User: An arginine on one of the target's helices meets this nanobody through both a salt bridge and a backbone hydrogen bond. The target is an ImmA/IrrE family metallo-endopeptidase from Lacticaseibacillus, or possibly one domain of it.

Target sequence: MTNNDRDDIIPYLIHRYGSADPFKIAEQLNVDVRWTDLGGEVLGRTRNLFGQPIVMLDFSIRESLKKYFVMGHELGHVLLHADVGGYYKMVPHGDDRAEAQADAFGKELMIWLFQEDYGRLPDTYGDLVHAYGCPEM

Starting nanobody: QVQLVESGGGLVQAGGSLRLSCAASGSILSIDYSGWYRQAPGKQRELVATIFAGGFIIYADSVKGRFTISRDNAKNTVYLQMNSLKPEDTAVYYCRHKKYLFGGSDDYWGQGTQVTVSS

A model of the two together, with the target as the first chain:
């Protein structure tokens, strides 16, 4: 492991909080995680209420391994994009850059979680799709 | 090319205060997070405080309640207010700006500023 891994934010969070599980990290960061009805097409949403970050997850993924990728994606929004909290962007295309950053954050976190859960690195991206519902290529 | 310049370090007695500044020169289009790290002789560099682009802040347990990180986006400057300083805070303090998507990144480090806390 290089010095870059120890300095990077995701390995730092994992080391400090003892797990790559995004629900555990959210708890340690005092992020309020709630299960609600988001209509099934939106699976996660990040809001900021009075300085408190809130992640809302759709009930349809509560018993699905996909909740791990979605929660990791929303953690990316909490850390990188809290200024857009308070509403979901209703413009059809939204902020593609912000979504790409949150996807990258979630995918990297799932690589670490896979190593924690399976004792090895994933062999292919398909391992993450299967294990945690990362988006298909 | 971006250069980070730290200032505000020096010698201070225990219980005193210092304010570190980290000014960025050049164009920084976006930053995912900024932070302060420190390294004492013979020890590994450690994170002291991080401020994320969205405003979320994380402190190392050893400095929580004593140090405050802040950012002035208009001046491209990040600050570390260090209060109630202790001899164990003695280290070279480094400013960092990180801009990346995973798989590729710009990682900017300052040259460091010495903080020495005498008892």
């Amino acid at each position: 492991m290089t010095n870059n891994d120890r300095d990077d934010i995701i390995p730092y969070l994992i080391h400090r909080y003892g797990s790559a599980d995004p629900f555990k990290i959210a708890e340690q960061l005092n992020v309020d995680v709630r299960w609600t009805d988001l209509g099934g097409e939106v699976l996660g949403r990040t809001r900021n209420l009075f300085g408190q970050p809130i992640v809302m997850l759709d009930f349809s993924i509560r018993e699905s391994l996909k909740k791990y990728f979605v929660m990791g994606h929303e953690l990316g929004h909490v850390l990188l994009h809290a200024d857009v909290g308070g509403y979901y962007k209703m413009v059809p295309h939204g902020d593609d850059r912000a979504e790409a950053q949150a996807d990258a954050f979630g995918k990297e976190l799932m690589i670490w979680l896979f190593q924690e859960d399976y004792g090895r690195l994933p062999d292919t991206y398909g391992d993450l799709v299967h294990a945690y519902g990362c988006p298909e290529m | 090319q971006v250069q980070l310049v730290e200032s505000g370090g020096g010698l201070v007695q225990a219980g005193g205060s210092l304010r570190l500044s980290c000014a960025a020169s050049g164009s920084i289009l976006s930053i995912d997070y900024s932070g302060w790290y420190r390294q004492a002789p013979g020890k590994q560099r450690e994170l002291v405080a991080t401020i994320f682009a969205g405003g979320f802040i994380i402190y190392a347990d050893s400095v929580k309640g004593r140090f405050t990180i802040s950012r002035d986006n208009a001046k491209n400057t990040v600050y570390l207010q260090m209060n109630s300083l202790k001899p164990e805070d003695t280290a070279v303090y480094y400013c960092r700006h990180k801009k990346y998507l995973f798989g590729g990144s710009d990682d900017y480090w300052g040259q460091g500023t010495q903080v020495t806390v005498s008892s």

What surrounds that arginine?

Expert: The target's Arg16 lies between charged residues such as Asp7 and a hydrophobic patch of Ile9, Leu29, Leu79 and Leu80. Numbering runs sequentially along each chain, without an antibody scheme. All structures and binding effects here are computed, not measured.

User: The first round is I58F. The binder's Ile58, in CDR2, rests on the target's Leu29. What happens?

Expert: The swap is predicted to bind worse. No reliable pose emerges, so I can only infer that the ring fits this spot poorly.

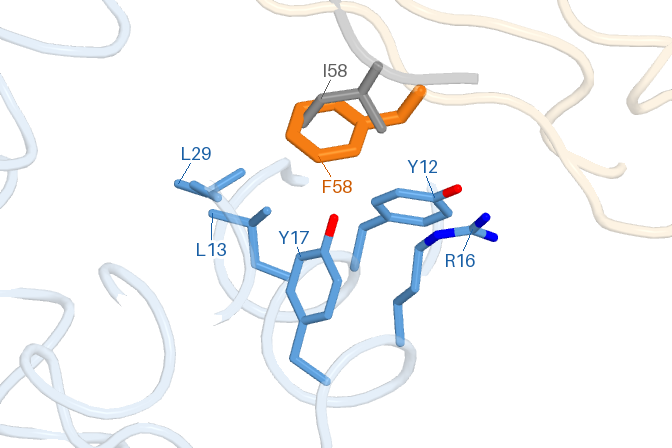
I58F near the target's Arg16 and Leu29, with the old side chain gray, the new one orange and target residues blue. Only one of the repeated predictions is pictured each time, with dashes for its possible hydrogen bonds; the text follows the consensus of the predictions, so the two can differ.

User: And F56R? This CDR2 phenylalanine lies against the target's Leu29, Val78 and Leu79.

Expert: The calculation disfavors it. The placement is uncertain, but a charge among three hydrophobic side chains is probably costly.

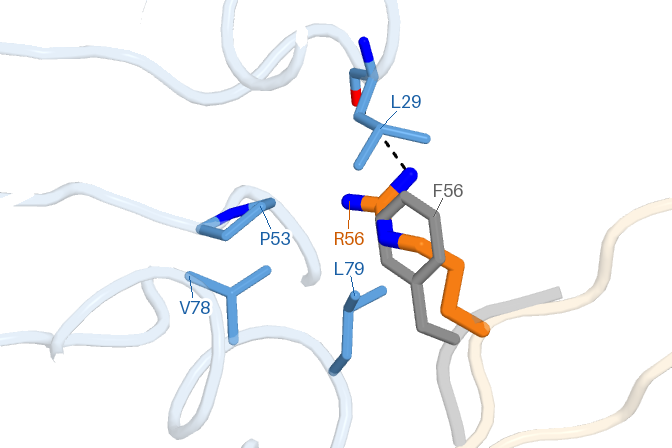
F56R with the target's Leu29, Val78 and Leu79.

User: In CDR1, Tyr33 packs against the target's Ile9. What does Y33M do?

Expert: Predicted binding falls sharply, with no dependable pose. Flexible methionine may be a poor substitute for tyrosine's flat ring and hydroxyl.

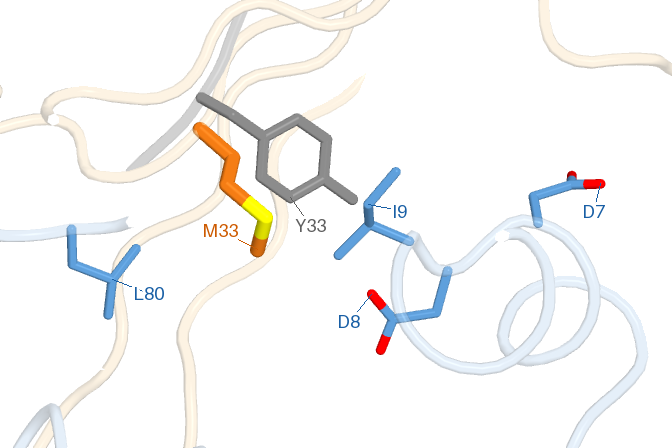
Y33M beside the target's Asp7, Asp8 and Ile9.

User: What about G54D? This CDR2 glycine makes backbone hydrogen bonds with the backbone of the target's Leu79 and Leu80.

Expert: It is expected to be a much weaker binder. The pose is unresolved, but backbones this close plausibly leave little room for a side chain.

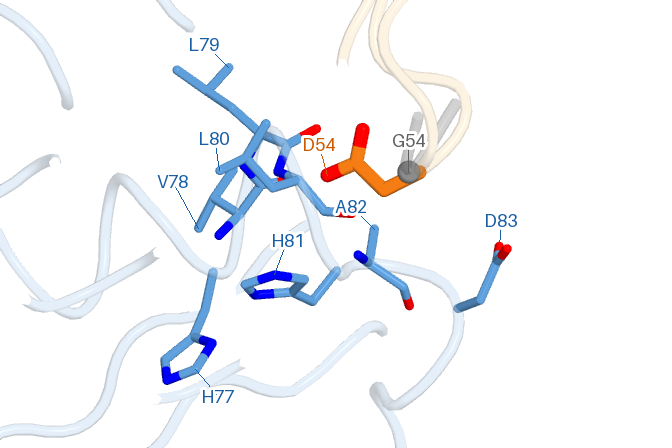
G54D laid onto the earlier design's pose, near the target's Leu79, Leu80 and His81.

User: Back at Ile58, against the target's Leu29, how does I58Q fare?

Expert: The modelled interface deteriorates badly, and the binder cannot be placed with confidence. Since a polar amide does even worse than a ring, the spot seems to suit a compact hydrophobe.

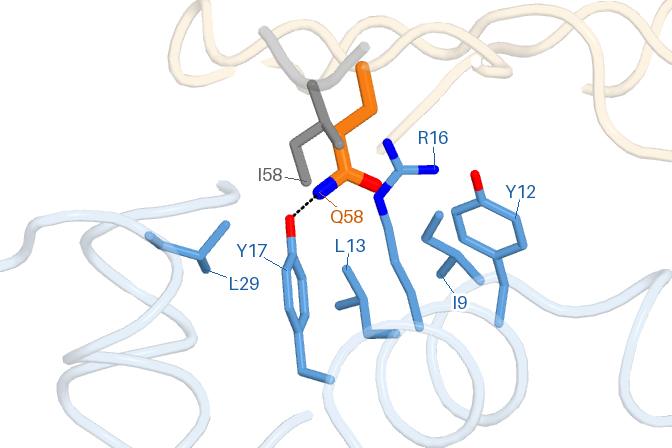
I58Q with the target's Tyr12, Arg16 and Leu29.

User: Phe52 in CDR2 touches the target's Ile9 and Leu79. What comes of F52M?

Expert: It is strongly disfavored by the calculation. Without a trustworthy pose, my inference is that methionine cannot span those two residues as the rigid ring does.

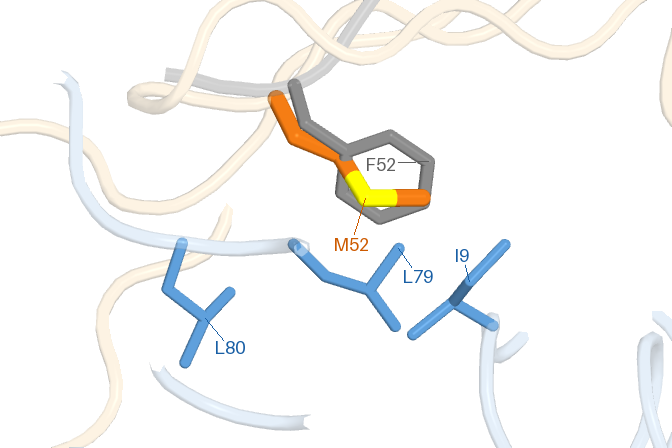
F52M near the target's Ile9, Leu79 and Leu80.

User: And G54L, at the glycine bonded to the target's Leu79 and Leu80?

Expert: This is predicted to diminish binding greatly, again without a settled pose. Charged and hydrophobic replacements both suffer, suggesting that glycine's size or backbone freedom matters.

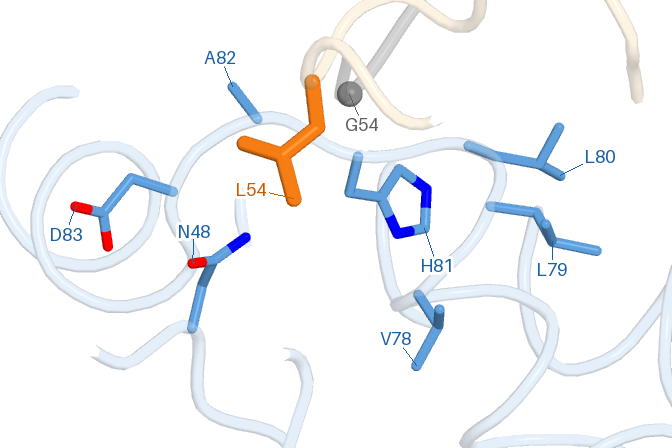
G54L with the target's Leu79, Leu80 and His81.

User: Y33R replaces the tyrosine on the target's Ile9. What is the result?

Expert: It is predicted to bind worse, though the drop is smaller than with methionine. No pose is convincing. The target's nearby Asp7 and Asp8 might partly offset the loss of tyrosine by attracting arginine.

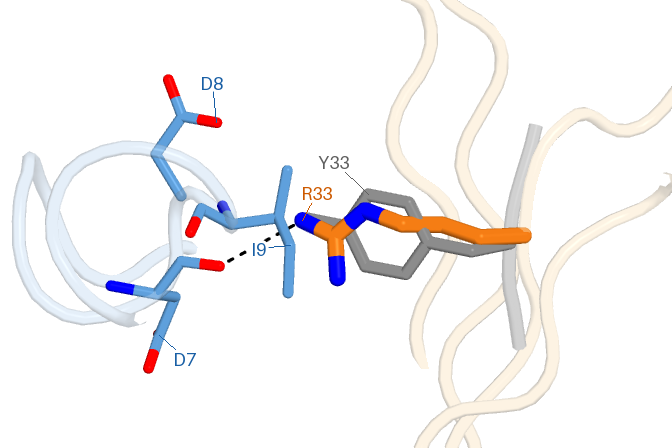
Y33R beside the target's Asp7, Asp8 and Ile9.

User: F52Y adds a hydroxyl to the ring touching the target's Ile9 and Leu79. How does that go?

Expert: A far weaker binder is expected. The geometry is uncertain, but the hydroxyl may be crowded or buried without a partner. With the methionine result, this suggests a close fit around phenylalanine.

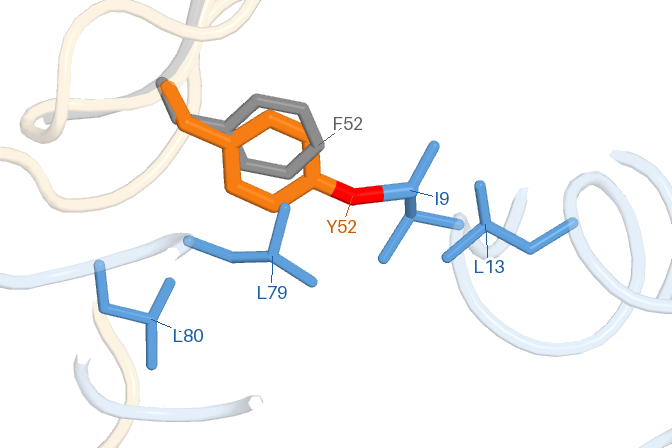
F52Y among the target's Ile9, Leu13, Leu79 and Leu80.

User: What about Y33F, removing the hydroxyl from the ring on the target's Ile9?

Expert: The calculation disfavors it and gives no firm pose. The hydroxyl appears to matter, although the starting contacts don't show why. The baseline is still the starting nanobody.

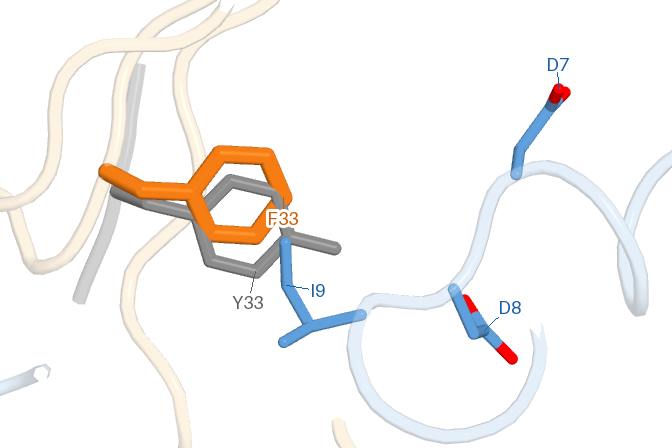
Y33F near the target's Asp7, Asp8 and Ile9.

User: Asp32 in CDR1 touches the target's Leu80 and hydrogen-bonds to its Gln101. What does D32N do?

Expert: It is predicted to boost binding and joins the baseline. Asn32 keeps both contacts, so the likely benefit is that a neutral amide sheds water beside leucine more cheaply than a carboxylate.

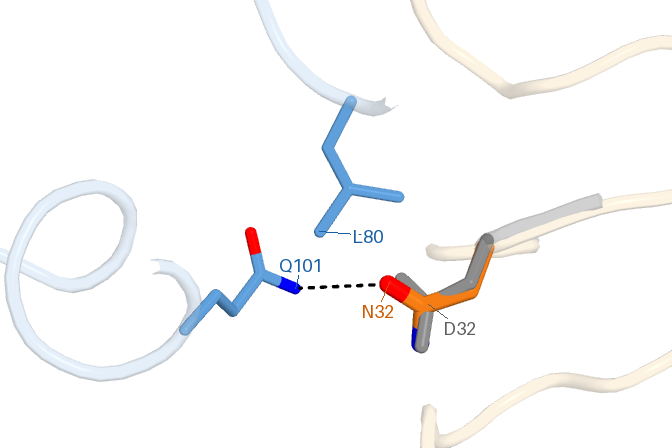
D32N with the target's Leu80 and Gln101.

User: In this baseline, Phe102 in CDR3 lies against the target's Ile10, Ala104, Phe105 and Glu108. What happens with F102S?

Expert: The modelled interface improves, and the swap is kept. Ser102 only grazes the target's Ala100. Lost packing doesn't explain a gain, though the ring may have held the loop in an awkward position.

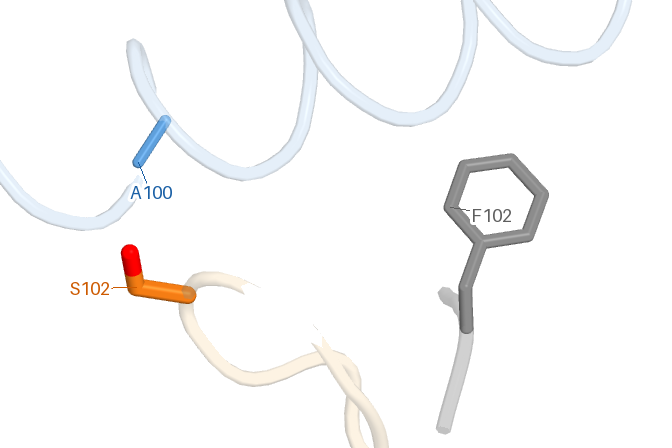
F102S near the target's Ala100, with the old binder laid onto the new pose.

User: Ala53 in CDR2 lightly brushes the target's Leu79 through Ala82. How about A53G?

Expert: It is expected to be a weaker binder, so alanine stays. Gly53 gains a backbone hydrogen bond to the target's Ala82, but removing the methyl beside Gly54 may leave the loop too floppy.

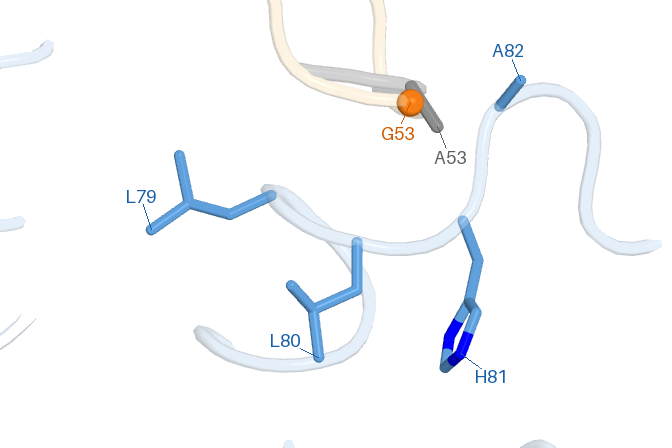
A53G alongside the target's Leu79, Leu80, His81 and Ala82.

User: And S102G, at the serine grazing the target's Ala100?

Expert: The calculation favors it, making this the baseline. Gly102 has no lasting target contact. The binder's Leu101 now packs on the target's Ala104, while the framework's Tyr37 and Trp109 lose packing on its Asp7. Shrinking position 102 may let CDR3 settle more comfortably.

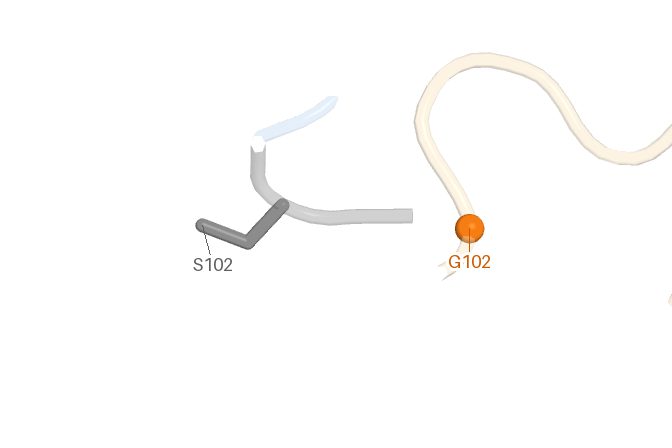
S102G with the old binder laid onto the new pose and no target residue close enough to draw.

User: Its neighbor Gly103 makes no consistent contact with the target. What does G103Y bring?

Expert: It is predicted to bind worse and is dropped. Tyr103 finds no stable partner, although the binder's Tyr37 regains the target's Asp7 and its Tyr100 hydrogen-bonds to the backbone of the target's Ala104. Those gains don't explain the outcome, which may reflect lost loop flexibility.

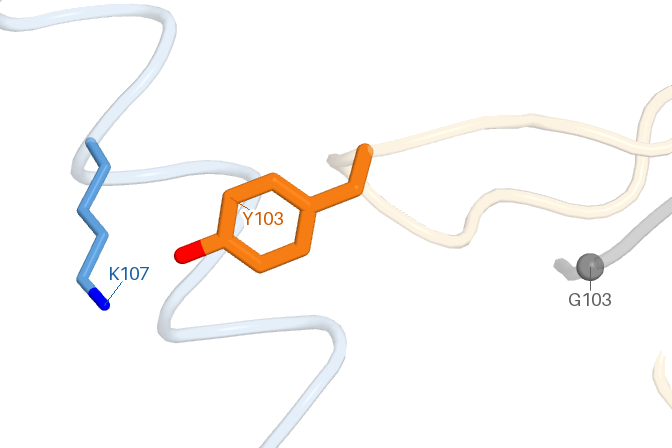
G103Y near the target's Lys107, with the old binder laid onto the new pose.

User: Ala53 now rests on the target's His81. What about A53E?

Expert: The modelled interface deteriorates markedly, so the baseline stands. Glu53 still touches His81, and the binder's Trp109 regains the target's Asp7. A long, charged side chain is probably hard to accommodate so near the target's backbone, where alanine outperforms glycine too.

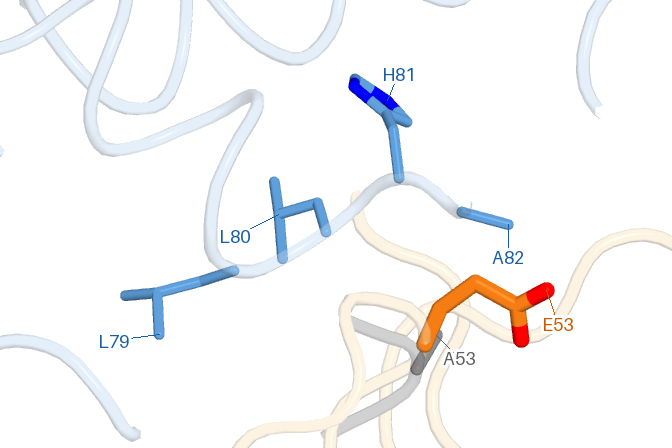
A53E with the target's Leu79, Leu80, His81 and Ala82.

User: Phe56 currently contacts the target's Leu29, Val31, Pro53, Val78 and Leu79. How does F56I fare?

Expert: It is predicted to bind better and is carried forward. Ile56 touches only Leu29 and Leu79. Unlike arginine, it keeps the spot hydrophobic, and its compact shape may fit more easily than the ring.

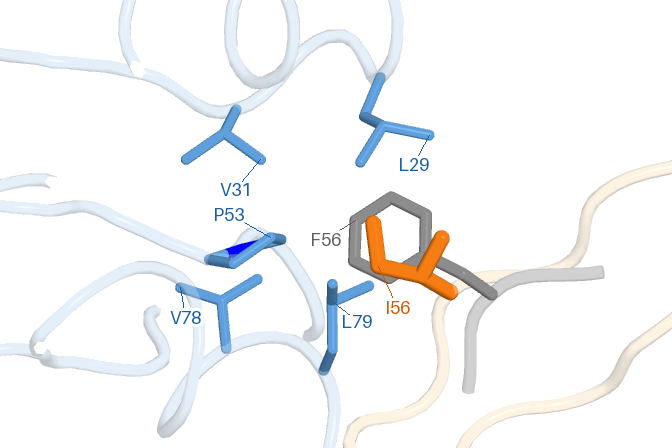
F56I with the target's Leu29, Val31, Pro53, Val78 and Leu79.

User: Which design comes out best overall?

Expert: D32N+F56I+F102G, which has a confidently modelled interface and is expected to be a much stronger binder than the start.

Final nanobody: QVQLVESGGGLVQAGGSLRLSCAASGSILSINYSGWYRQAPGKQRELVATIFAGGIIIYADSVKGRFTISRDNAKNTVYLQMNSLKPEDTAVYYCRHKKYLGGGSDDYWGQGTQVTVSS

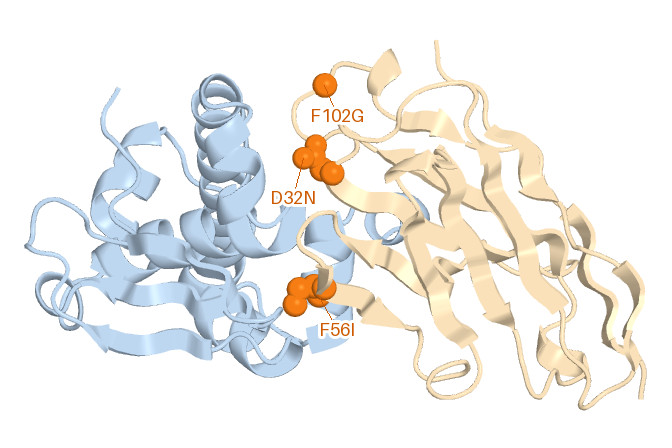
The final complex, with the target pale blue, the binder pale orange and the side chains that differ from the start as orange spheres.

User: So what does this target want from a binder?

Expert: The predictions favor closely fitted side chains on its hydrophobic patch: the binder's Tyr33 and Phe52 on the target's Ile9, with Phe52 also reaching Leu79, and isoleucines at 56 and 58 on Leu29. Small Ala53 and Gly54 pair with the backbone of the target's Leu79, and neutral Asn32 suits its Leu80 and Gln101.

In CDR3, glycines are favored at 102 and 103, while Tyr100 and Leu101 cover the target helix around Ala104. The binder's Arg45 and Arg96 hold the target's Asp7, and its Tyr59 and Asp61 hold Arg16, though no swap tests these anchors.

The predictions argue against charge at 53, 54 or 56, an amide or ring at 58, and bulk at 54, 102 or 103. Even adding a hydroxyl at 52 or removing one at 33 is disfavored.